Interviewer: A tryptophan ends the target chain and sits in the site this nanobody is modelled to cover. The target is a CRISPR-associated endonuclease, or possibly one domain of it: MIKRKVTTDWIVRQIREGKAYRFYLTSDWQKVRDAKKAKEHYECERCRAVGKYSPCEAVHHKLYLKVRPDLALDINNLECLCKDCHYKEHHKYEPKKLKDEFAERW

The nanobody starts as: EVQLVESGGRLVRTGGSLRLSCAASGRTSSIVKVGWFRQAPGKEREVVAAIHLLLDMAWHADFVKGRFTISRDNAKNTVYLQMNSLKPEDTAVYYCAALALGPKFKLKTYWGQGTQVTVSS

What are the comparisons based on?

Designer: Every structure and every effect comes from a computed prediction of the interface, and none is measured.

Interviewer: I need a binder at least as good as the starting design. Does L55W clear that bar?

Designer: No, it is predicted to fall far short. In CDR2, L55 rests against target V12 and I15 and makes a backbone hydrogen bond to R16. With tryptophan there is no reliable pose, suggesting too much bulk for this helical patch.

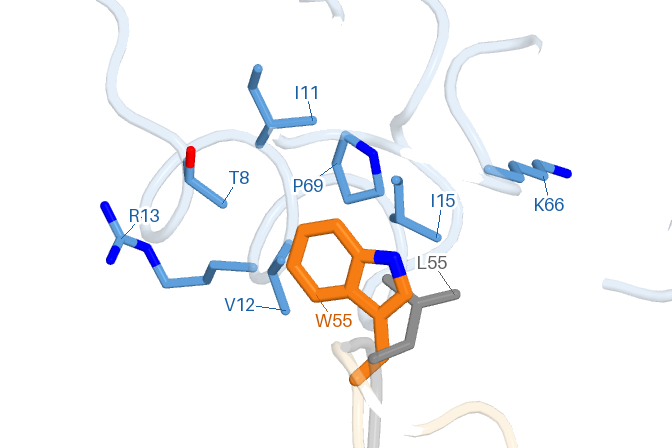
L55W overlaid on the earlier pose near target V12 and I15, with the old side chain gray, the new one orange and target residues blue. Dashes in these pictures mark polar contacts in a single prediction; the description keeps to bonds found in a majority of the models.

Interviewer: True or false: D56Y binds less tightly than the running best, still the starting design.

Designer: True, as predicted binding goes. CDR2's D56 makes a backbone hydrogen bond to target R16, whereas the tyrosine design cannot be placed confidently. The ring may be hard to accommodate.

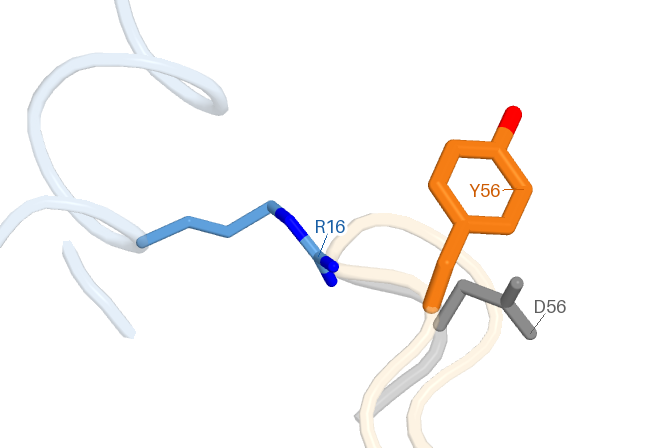
D56Y beside target R16.

Interviewer: Hypothetically, would A58T make binding worse or better?

Designer: Worse, in the prediction. A58 in CDR2 only grazes target W106, and threonine keeps no consistent contact, so the contacts explain little.

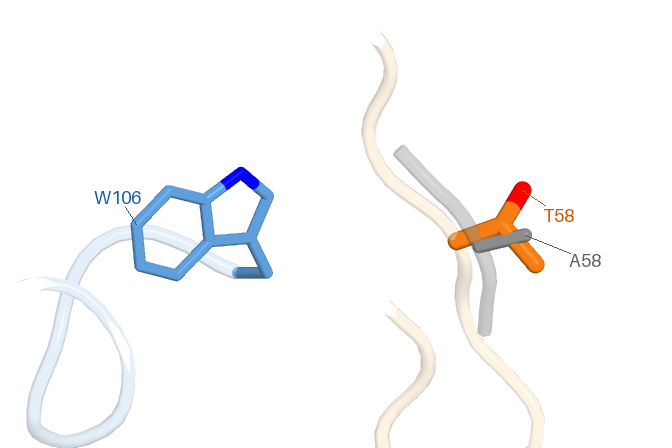
A58T beside target W106.

Interviewer: Does K33V+L54F at least equal the running best?

Designer: No, its computed binding is far worse. CDR1's K33 lies against target W106, and CDR2's L54 against target R68 and P69. The edited binder finds no convincing pose, and either edit could be responsible.

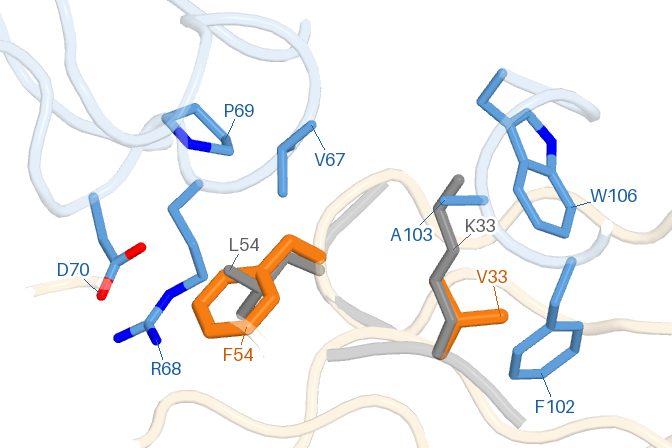
K33V+L54F with target R68, P69 and W106.

Interviewer: True or false: M57E+L99K weakens binding.

Designer: True, and the predicted loss is large. M57 in CDR2 meets target R16 and W106, while L99 in CDR3 meets target F102 and A103. Afterwards the pose is uncertain, perhaps because charges suit these largely nonpolar contacts poorly.

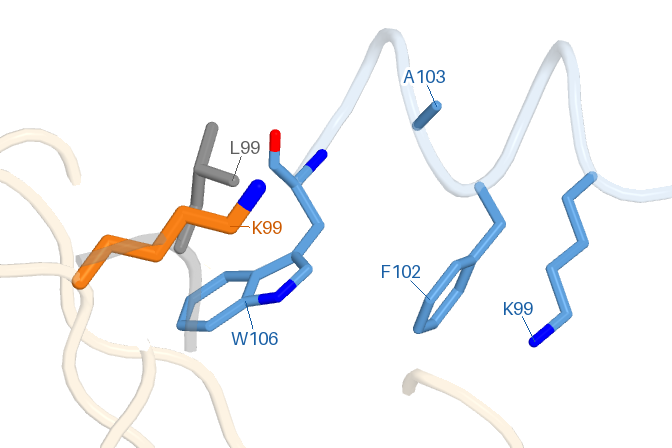
L99K near target F102, A103 and W106.

Interviewer: Would F105Y make binding worse or better?

Designer: Better by prediction, and it becomes the running best. This CDR3 ring keeps its contacts with target K62, L63, L71, N76 and N77, and adds a hydrogen bond to D74. The new hydroxyl pairing with that carboxylate probably explains the gain. Elsewhere, target A103 trades binder L99 for W59.

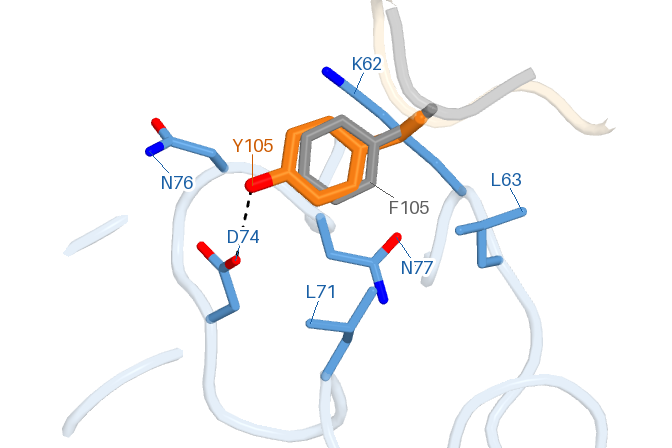
F105Y among target K62, L63, L71, D74, N76 and N77.

Interviewer: Does adding L101A+K104D clear the new bar?

Designer: Yes, it is predicted to surpass it, so both CDR3 edits carry forward. Binder L101 skims target L63, R68 and L71, alanine skims only L63 and R68, and binder position 104 has no stable contact either way. Binder L99 regains target A103 from W59, binder L107 gains target V67, and binder T109 leaves target F102. The loop may settle differently, but neither edit can take sole credit.

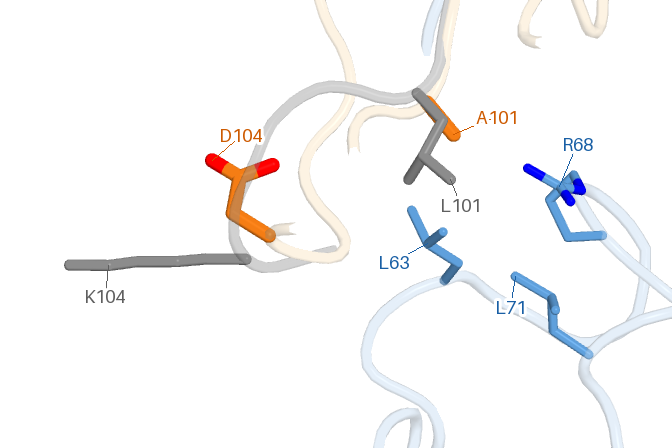
L101A+K104D with target L63, R68 and L71.

Interviewer: True or false: K106F binds less tightly than that running best.

Designer: True, modelled binding weakens. Lysine and phenylalanine both just brush target L63 from CDR3, which leaves the loss unexplained.

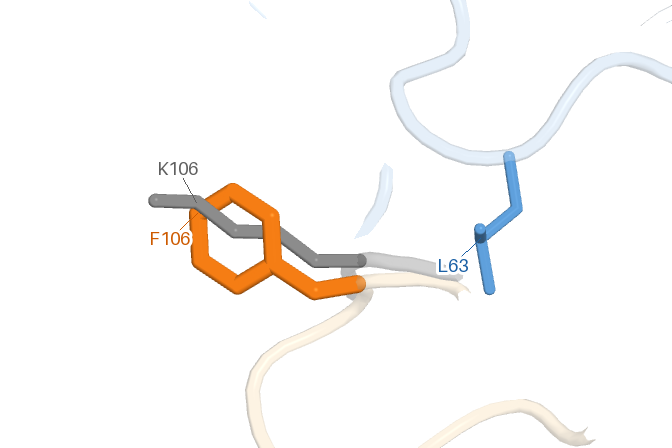
K106F beside target L63.

Interviewer: Would K33F+K106M help or hurt?

Designer: Neither, with predicted binding about level, so the running best stays. Binder F33 keeps the lysine's contacts with target F102 and W106 and adds V67, while binder L99 loses target A103. Binder position 106 still hardly reaches target L63. The gain and loss may cancel.

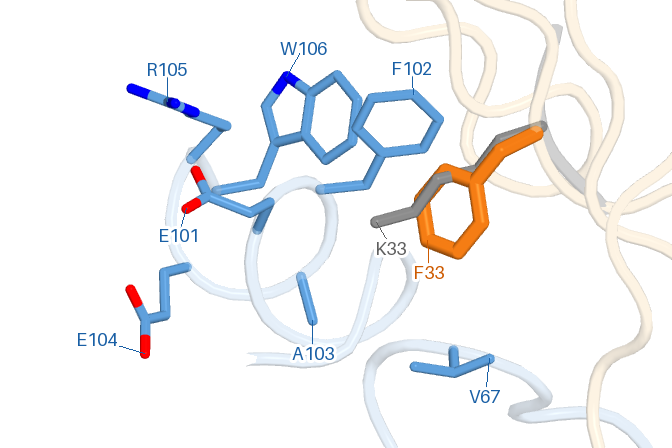
K33F near target V67, F102 and W106.

Interviewer: Is A101L+Y105F at least as good as the running best?

Designer: No, it is expected to bind far less well. It removes the hydroxyl that bonds to target D74 and restores bulk near target L63 and R68, and no dependable pose emerges. Yet this design differs from the start only by K104D, so these residues' effects may depend on their neighbours.

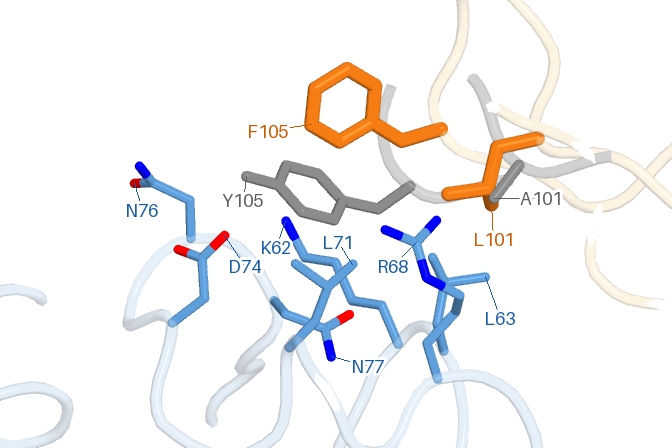
A101L+Y105F overlaid on the earlier pose near target L63, R68 and D74.

Interviewer: True or false: G102T loosens binding.

Designer: False, it is predicted to bind more tightly and becomes the running best. Neither residue holds a contact with the target. Threonine is less flexible than glycine and might steady CDR3, but that is only an inference.

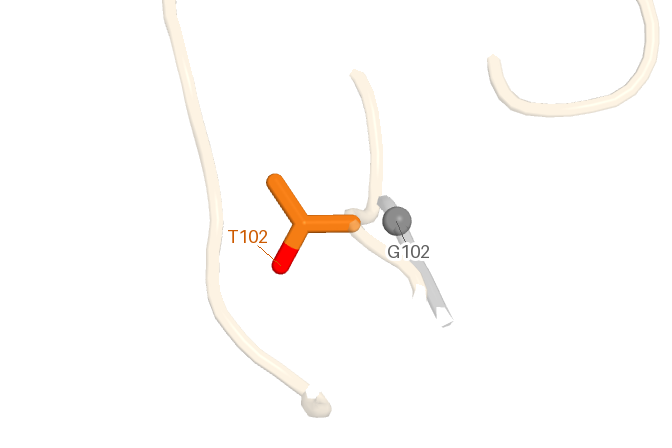
G102T, with no target residue close enough to draw.

Interviewer: Hypothetically, is L54I+A101R worse or better?

Designer: Far worse, as computed. Binder L54 lies against target R68 and P69, with binder A101 at the fringe of target L63 and R68, and the edited design has no trustworthy placement. Isoleucine's branching near the backbone might fit poorly, or the new arginine might repel target R68.

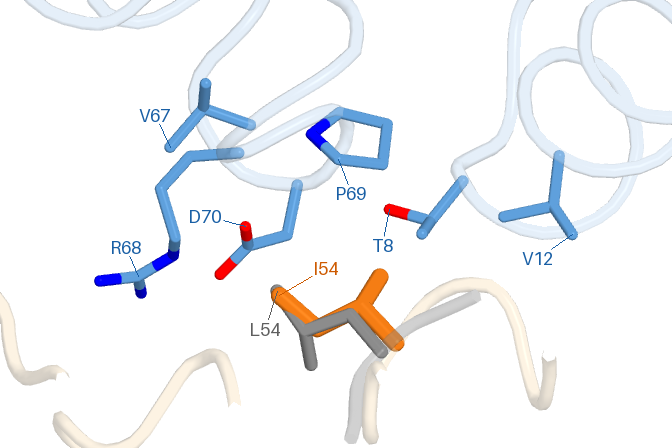
L54I near target V67, R68 and P69.

Interviewer: Does L107F meet the standard of the running best?

Designer: No, predicted binding falls far below it. CDR3's L107 touches target L63 and V67, and phenylalanine keeps both and adds Y64. The contacts don't explain the drop, though a rigid ring might strain the fit.

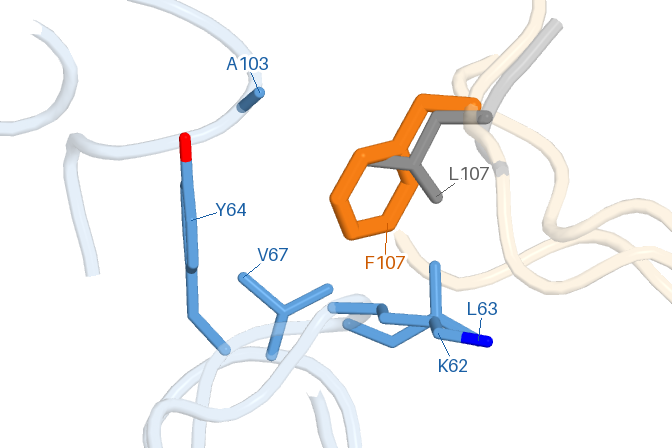
L107F near target L63, Y64 and V67.

Interviewer: True or false: M57E+Y105F binds less tightly.

Designer: True, by a wide modelled margin. Binder position 57 leaves target R16 and W106 for F102, binder position 105 loses target D74 and its hydrogen bond, and the binder's framework F37 loses target L98. Both edits plausibly contribute.

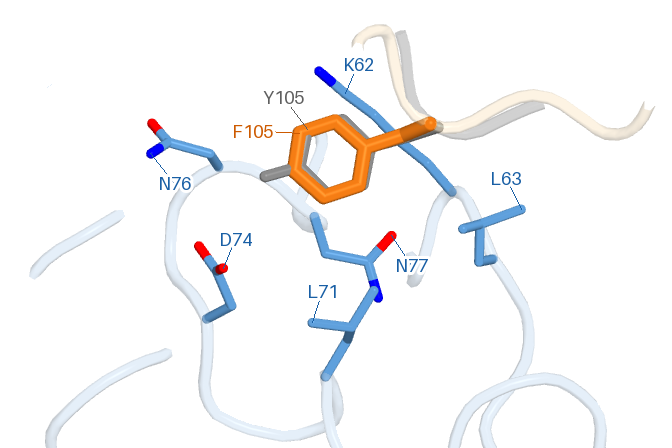
Y105F among target L63, L71, D74 and N77.

Interviewer: With T102 now in the binder, would A101L+Y105F be worse or better?

Designer: Far worse again, in the prediction. The hydroxyl for target D74 goes, leucine replaces the alanine near target L63 and R68, and the pose is unresolved. The threonine does not compensate.

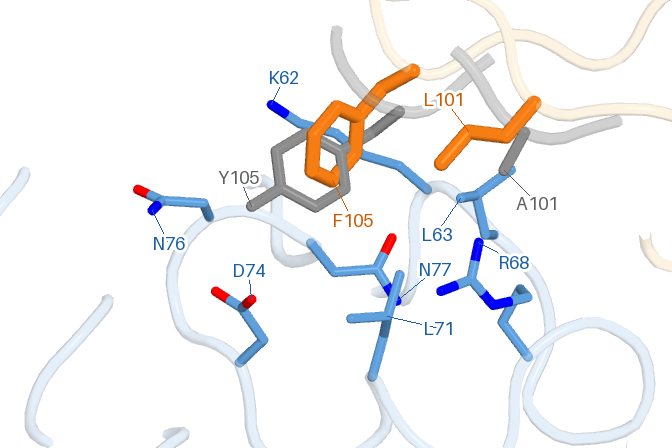
A101L+Y105F with target L63, R68 and D74.

Interviewer: Does M57L clear the bar?

Designer: Yes, it roughly matches the running best in predicted binding, without replacing it. Leucine keeps methionine's contact with target W106 but loses R16, suggesting that nonpolar contact with the tryptophan matters more here.

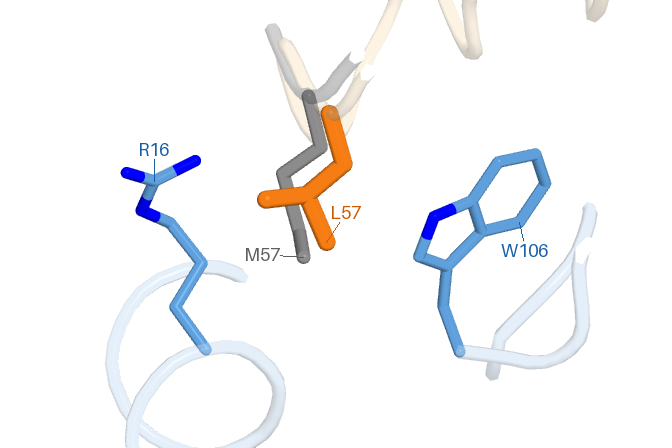
M57L with target R16 and W106.

Interviewer: True or false: K33M+D56L weakens binding.

Designer: False, computed binding is roughly equal, and the running best stays. Binder K33 by now hydrogen-bonds to the backbone of target F102 and A103. Methionine gives up those bonds but still lies against both residues and W106. Binder L56 keeps the backbone bond to target R16. Neither charge seems essential, at least when both go together.

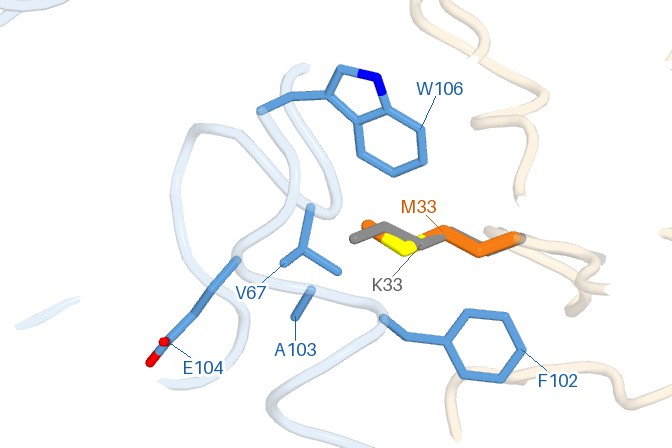
K33M near target F102, A103 and W106.

Interviewer: Which design is best overall?

Designer: The one carrying L101A+G102T+K104D+Y105 in CDR3, that tyrosine coming from F105Y. It has a confidently modelled interface and far better predicted binding than the start: EVQLVESGGRLVRTGGSLRLSCAASGRTSSIVKVGWFRQAPGKEREVVAAIHLLLDMAWHADFVKGRFTISRDNAKNTVYLQMNSLKPEDTAVYYCAALAATPDYKLKTYWGQGTQVTVSS

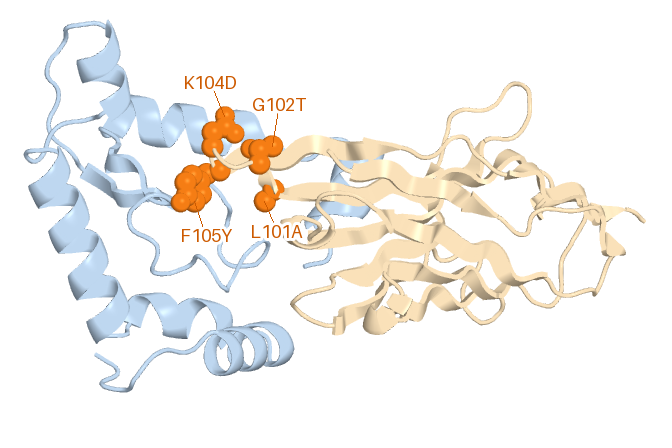
The final complex, with the target pale blue, the binder pale orange and side chains that differ from the start as orange spheres.

Interviewer: So what does this target want from a binder?

Designer: The predictions favor tyrosine at binder position 105, its ring against target L63 and L71 and its hydroxyl available to D74. They favor leucine over the aromatics tried at binder positions 55 and 107, facing target V12 and I15, and L63 and V67, respectively. They also favor binder T102 and the pair A101 and D104, despite little direct contact.

Around target F102 and W106, they favor mostly nonpolar cover, supplied by binder F37, A50, W59, A97 and L99, with methionine or leucine at 57. Binder position 33 takes lysine or, in the pairs tried, methionine or phenylalanine. Binder H52, never edited, bonds to the backbone of target K66 and V67.

They disfavor tyrosine at binder position 56, threonine at 58 and phenylalanine at 106. Designs that replace binder L54, or put charge at 57, 99 or 101, also fare badly, though those edits appear only in pairs. On this surface, adding bulk or contacts is no guarantee of better predicted binding.